# Designing a minibinder for Holliday junction resolvase

The surface this binder covers on Holliday junction resolvase is rich in arginine, spanning a helix face, nearby strands and a loop. The binder is a small helical protein of 64 residues. All structures and binding effects described here are computed, not measured.

Target sequence: MTGRMSRDKGARGERELAGLLAERLGISIQRRLGAARDGGHDIDVPGWAVESKRTEVFAEAYWRQAQQQAEVTGCRPVLFWRASRRPWVAYVDLHDVSPAAFPVRGRHRCTMTMDDWCQLAREVAA

Starting binder: MSKAEKIAKLLKSYKIYGLDEEEIEEVLKEKGKKKLQEIALDDMWMPTPSDEELKKAIDEILSQ

Computed backbone of the complex, before any changes:
Amino acid sequence: MTGRMSRDKGARGERELAGLLAERLGISIQRRLGAARDGGHDIDVPGWAVESKRTEVFAEAYWRQAQQQAEVTGCRPVLFWRASRRPWVAYVDLHDVSPAAFPVRGRHRCTMTMDDWCQLAREVAA
Amino acid sequence: MSKAEKIAKLLKSYKIYGLDEEEIEEVLKEKGKKKLQEIALDDMWMPTPSDEELKKAIDEILSQ
């Protein structure tokens, strides 16, 4: 029998994602991320509603949840998903990448690497 | 520094941030080193370290 916090893939995924994003986003953006508690499970990137799913099979409901959360908070959605042995994939609304090409939010999504999303997030914050 | 703390630092050096010291201690106590190695490998996706290098590094710390 495992300890419930120790074997929760979701909590482990959130800790992993928080560490990776903190490392990549830098001091100016990380100061806002650094407002999260030590070992924090809240990933605060201004302007973004960050959702994470650490499961073995992707589900469309994950993206719908990220969209709903972003809508409620008035933020841009990003969903990070990964399975075991696979890198994190960022799901982003194409409206937030190119509103000129995709003027209607919620109709088009793309995937990108974590590094590419971090570049997008830095550019939007600047 | 405890073995769990050394393993947590090792894993962070490999960009494996999800296993903290508390979880490492609990897994070692309840399930043993092979399960800890399995979890670390499941969280790894990078081409380095290799599976064998990661397992060996954990073994080396545990054998101290």

At the outset, the binder's loop from K15 to D20 lies along the target helix, its W45 rests on the target loop, and several of its acidic residues pair with arginines. Each round makes replacements in the template, meaning the best design so far.

Round 1. Checked in silico, Y17T looks like a wash, and the template stays. In the binder's loop, tyrosine lies against target G19 and L20 and hydrogen-bonds to target E23, while threonine only grazes target E16. The contacts don't explain why giving up so much costs so little.

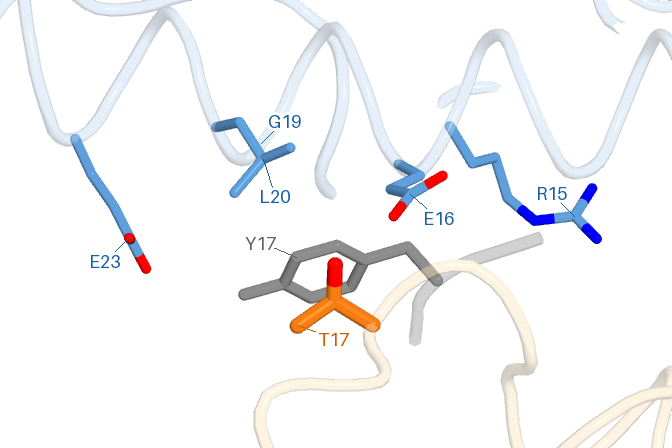
Y17T near target G19, L20 and E23, with the old side chain gray, the new one orange and target residues blue. These views use one predicted model apiece and draw its polar contacts as dashes; a bond that most other predictions lack is treated as absent in the text.

Round 2. Were the binder to take on G18R and E30Q, the predicted result would be a large loss of binding. G18 hydrogen-bonds through its backbone to target R15, and E30 in helix 2 brushes target M1. The variant cannot be placed reliably, but an added arginine may be unwelcome beside the target's own.

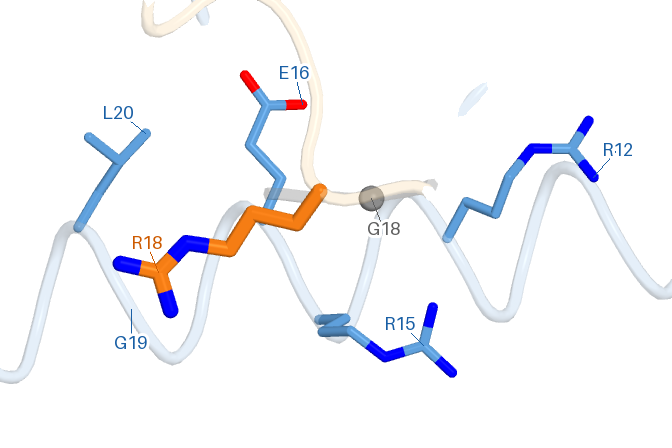
G18R near target R12, R15 and E16.

Round 3. The E26Y, K31E and D51Y variant is predicted to bind less strongly than the template. The first two positions, in helix 2, hardly engage the target. Tyrosine at 51, in helix 4, forfeits a salt bridge to target R85, and binder D20 and E23 lose bridges to target R15 and R12, respectively. Poorer charge pairing is a plausible cause.

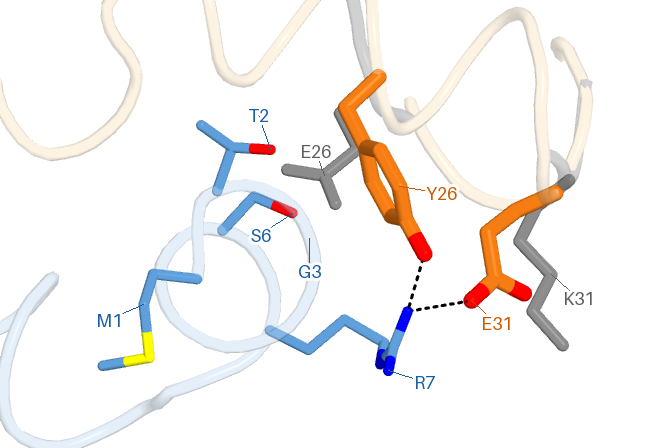
E26Y and K31E near target M1 and R7.

Round 4. Modelled together, Y17D, G18V and M44K look like a major downgrade. In the template, Y17 and G18 hold the target helix, while loop residue M44 skims target R82 and R85. No trustworthy arrangement emerges for the variant, so its contacts offer no explanation.

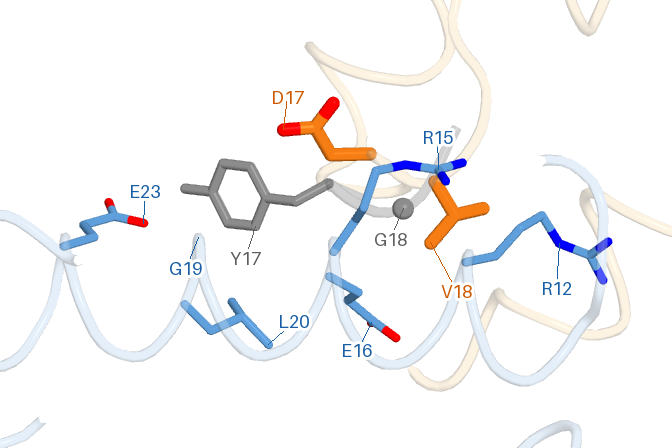
Y17D and G18V near target R15, E16 and E23.

Round 5. With W45Y, the expected result is essentially unchanged binding, so the template keeps tryptophan. That loop residue rests against target R86 and P87, and tyrosine does likewise while also reaching R85. Another aromatic ring can apparently do the job.

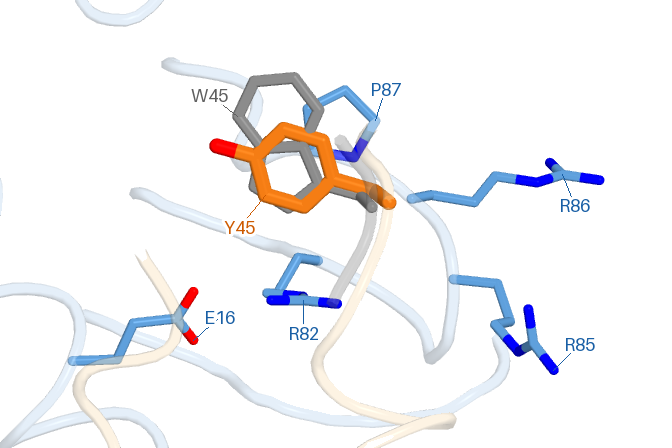
W45Y near target R85, R86 and P87.

Round 6. The Y17H, K31L and L41V variant binds far less strongly than the template in the prediction. Of the original residues, only Y17 makes substantial contact; K31 grazes target M1, and L41 in helix 3 grazes target R85. The variant's placement is too uncertain to read new contacts from.

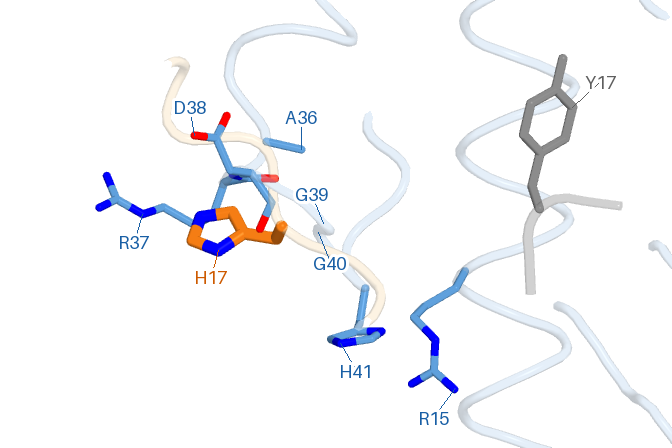
Y17H, with the variant laid onto the earlier design's pose, near target R15, R37 and D38.

Round 7. Tested computationally, L10F, Y14K and P49I look like an upgrade, and all enter the template. Positions 10 and 14 in helix 1 and 49 in a loop have no lasting target contact before or after. Elsewhere, binder D43 gains a salt bridge to target R82, and binder W45 settles against that arginine. The benefit seems indirect and cannot be assigned to one replacement.

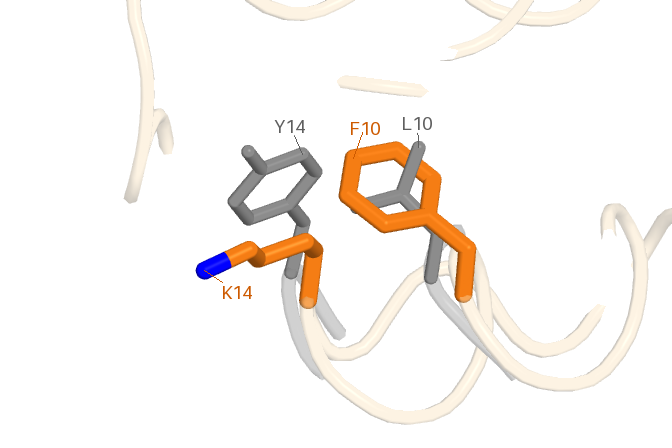
L10F and Y14K, with no target residue close enough to draw.

Round 8. Were the binder to adopt Y17Q and G18Y, predicted binding would fall sharply. Glutamine loses Y17's hold on target E16, G19, L20 and E23. Y18 keeps the backbone bond to target R15 and leans on R15 and E16, but binder K15 and D20 lose their salt bridges. The new packing may come at the expense of the surrounding loop.

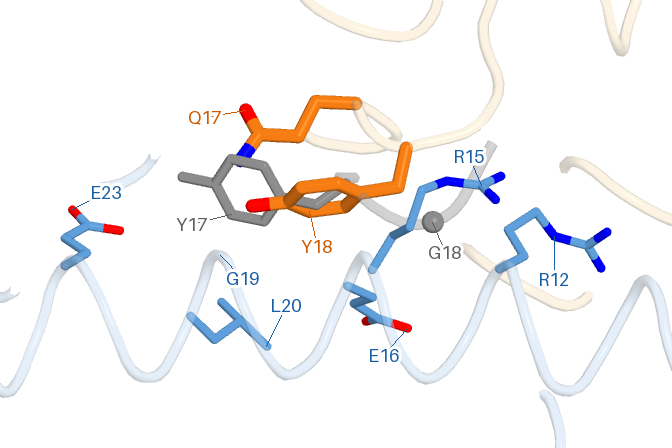
G18Y and Y17Q near target R15, E16 and L20.

Round 9. For Y17R, G18Y and E23L, computed binding is much weaker than the template's. Arginine at 17 trades tyrosine's packing for a salt bridge to target E23, and Y18 lies against the target helix. In binder helix 2, leucine still touches target R12 but cannot reproduce glutamate's bridges to R12 and R15. Binder K15 also loses its bridge, perhaps displaced by the new arginine.

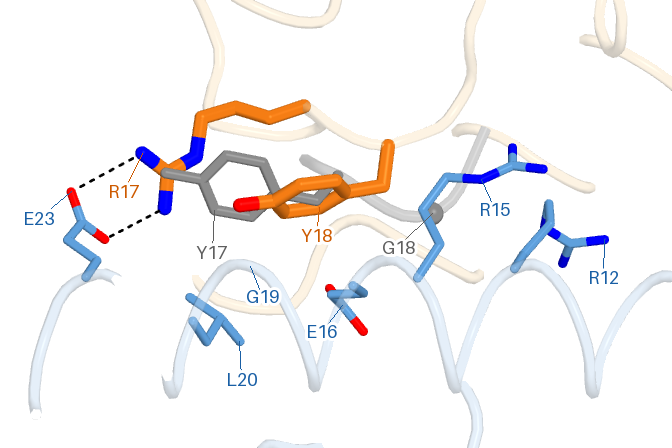
G18Y and Y17R near target R15, G19 and E23.

Round 10. In silico, E26Q and E30W come out about even and are not kept. Glutamine gives up a salt bridge to target R4 but also removes a negative charge near target D8, effects that may cancel. Neither side chain at 30 steadily touches the target.

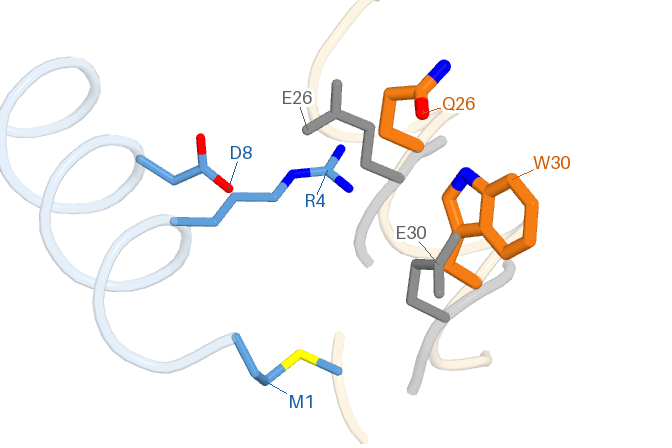
E26Q and E30W near target M1, R4 and D8.

Round 11. Should the binder take E30I alone, no real change in binding is predicted, and the template stands. Like glutamate, isoleucine makes no persistent target contact, which probably explains the tolerance at this helix 2 position.

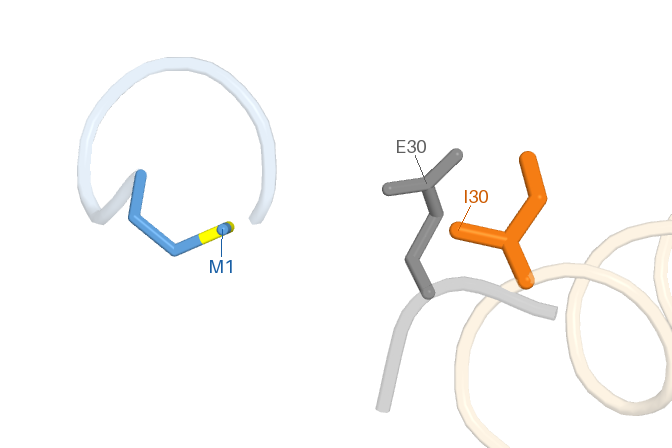
E30I near target M1.

Round 12. The W45Q variant is expected to bind less strongly than the template. Tryptophan now hydrogen-bonds to target E16 and nestles among target R82, R85, R86, P87 and W88. Glutamine keeps that bond and adds one to the W88 backbone, but loses the packing against R85 and W88. Hydrogen bonding seems a poor substitute for a broad ring here.

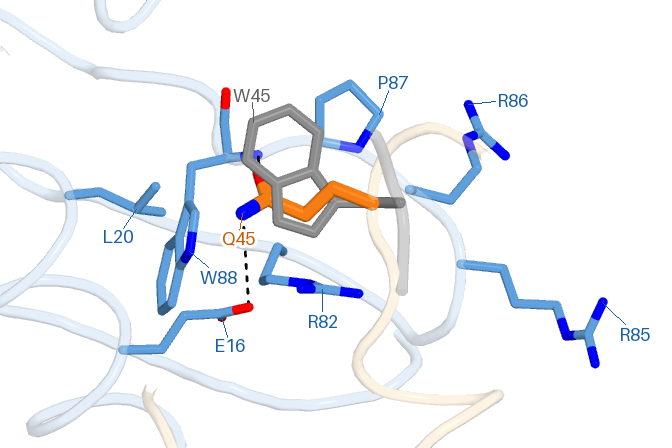
W45Q near target E16, R82, P87 and W88.

Round 13. Checked by computation, D51E looks like a downgrade. Both acids form a salt bridge to target R85, and binder D42 gains one too, but binder L41 loses its backbone hydrogen bond to that arginine. The longer side chain may hold R85 in a less useful position.

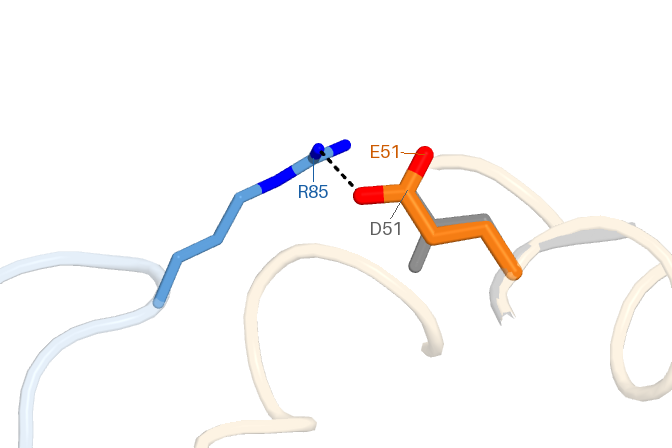
D51E near target R85, with the old binder laid onto the new pose.

Round 14. Taking on Y17H and I39L would bring a large predicted loss of binding. Histidine preserves the packing on the target helix but not the hydrogen bond to target E23. In helix 3, leucine scarcely reaches target R12, where isoleucine sits snugly. Binder D42 and D43 also lose links to target R54 and R82. Either replacement could be responsible.

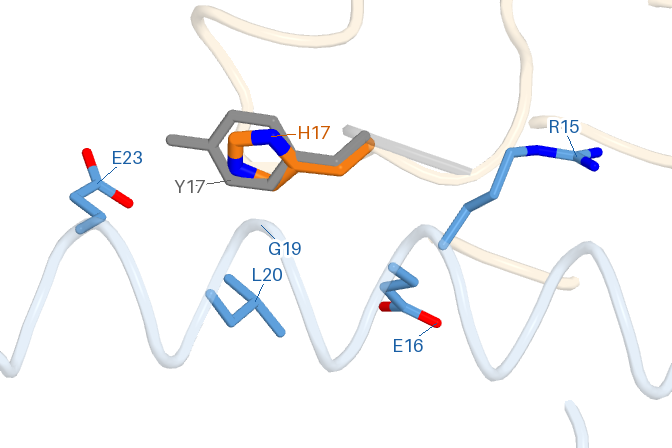
Y17H near target E16, G19, L20 and E23.

Round 15. The M46Q and D59E variant is predicted to bind more strongly than the template, and replaces it. Loop residue 46 goes from brushing target R24 to brushing both L20 and R24, while 59 in helix 4 stays off the interface. Binder K15 gains packing against target E23, though these small shifts don't clearly explain the gain.

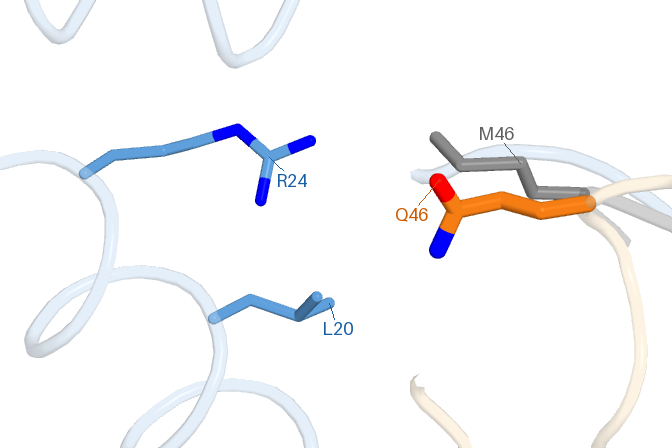
M46Q near target L20 and R24.

Round 16. Modelled on its own, I16L looks like an upgrade and joins the template. Neither isomer holds a target contact, while packing against target R12 passes from binder E23 to D43. Leucine may help indirectly by adjusting the loop that carries Y17.

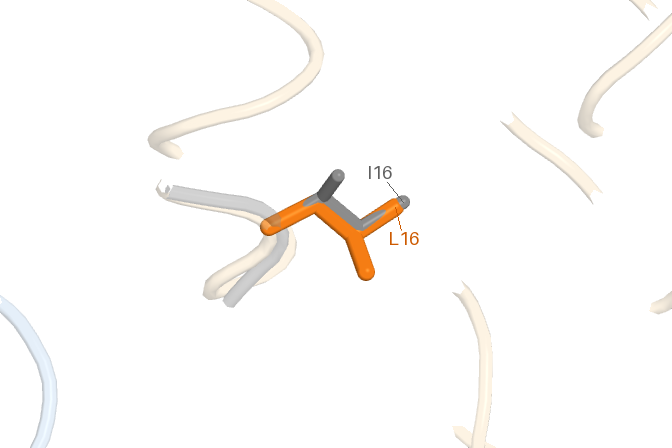
I16L, with no target residue near enough to show.

Round 17. Were G18P introduced, the computed result would be a steep drop in binding. Proline loses glycine's backbone bond to target R15, binder Y17 slips off target G19, and binder E23 loses its bridge to target R12. The loop probably needs glycine's small size or backbone freedom, consistent with the earlier arginine, valine and tyrosine variants.

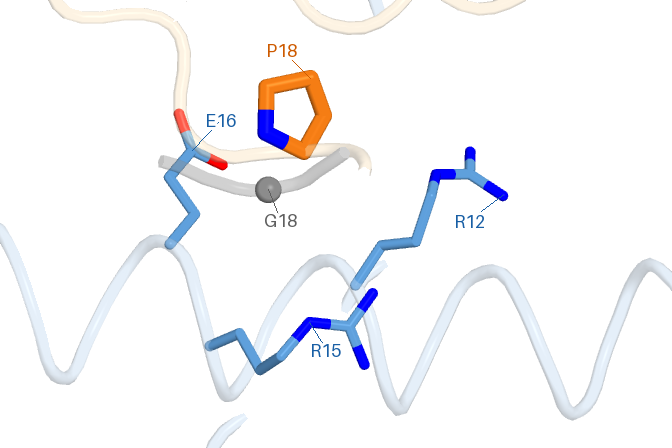
G18P near target R12, R15 and E16.

Round 18. With W45E, modelled binding is weaker than the template's. Glutamate touches target P87 and hydrogen-bonds to the target W88 backbone, but sheds most of tryptophan's packing and puts a negative charge beside target E16. Both changes probably hurt.

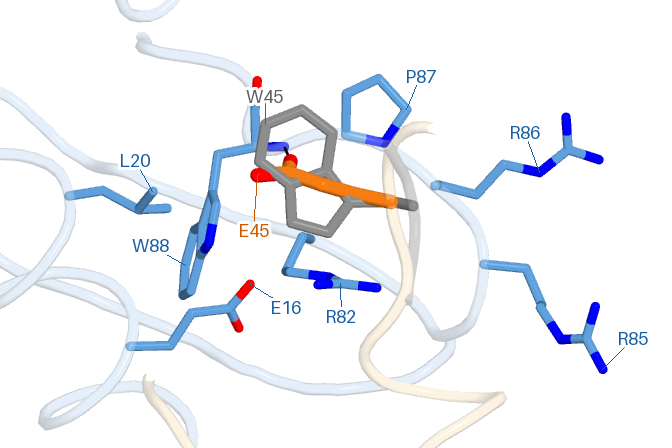
W45E near target E16, P87 and W88.

Round 19. In silico, Y17H, D43E and W45Q look like a severe downgrade. Histidine keeps the bond to target E23 but stops packing against target E16. Glutamate at 43, in helix 3, retains aspartate's bridges to target R12 and R54, while glutamine again covers less of the target loop. W45Q likely contributes, but the contacts don't account for the size of the drop.

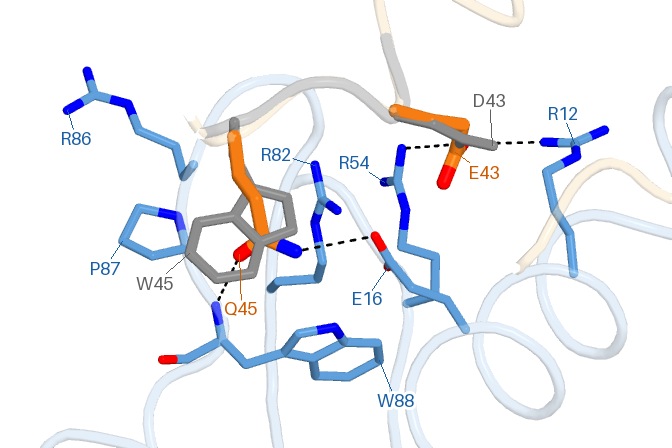
W45Q and D43E near target R12, E16, R54 and R82.

The best design is the template from round 16, carrying L10F, Y14K, I16L, M46Q, P49I and D59E. It is predicted to bind far better than the start, and its interface is modelled with confidence.

Final binder: MSKAEKIAKFLKSKKLYGLDEEEIEEVLKEKGKKKLQEIALDDMWQPTISDEELKKAIEEILSQ

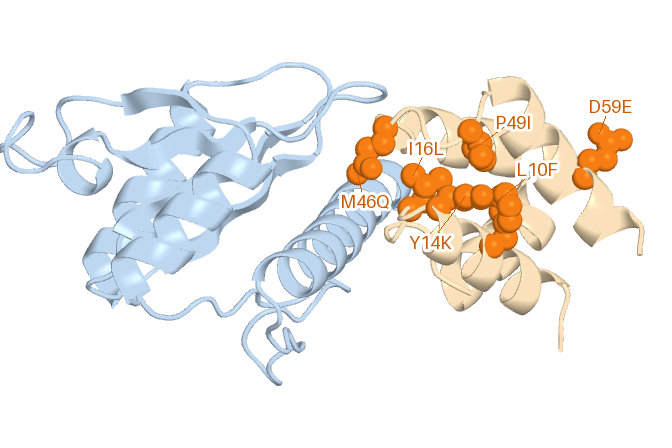
The final complex, with the target pale blue, the binder pale orange and side chains that differ from the start as orange spheres.

The predictions favor a binder that meets this target's arginines with acids: D20 and E23 at target R15, E23 and D43 at target R12, D43 at target R54, and the short D51 at target R85. Binder L19 and I39 add nonpolar packing against target R12, while the backbone from L41 to D43 bonds to target R54, R82 and R85.

They also favor glycine at binder position 18 and an aromatic ring at 45. Tyrosine is the safer choice at 17: threonine is tolerated alone, but every combination that changes this position fares much worse. Avoid bulk or proline at 18, glutamine or glutamate at 45, and a longer acid at 51. The predicted gains come from keeping the main contact residues and changing those with little or no target contact.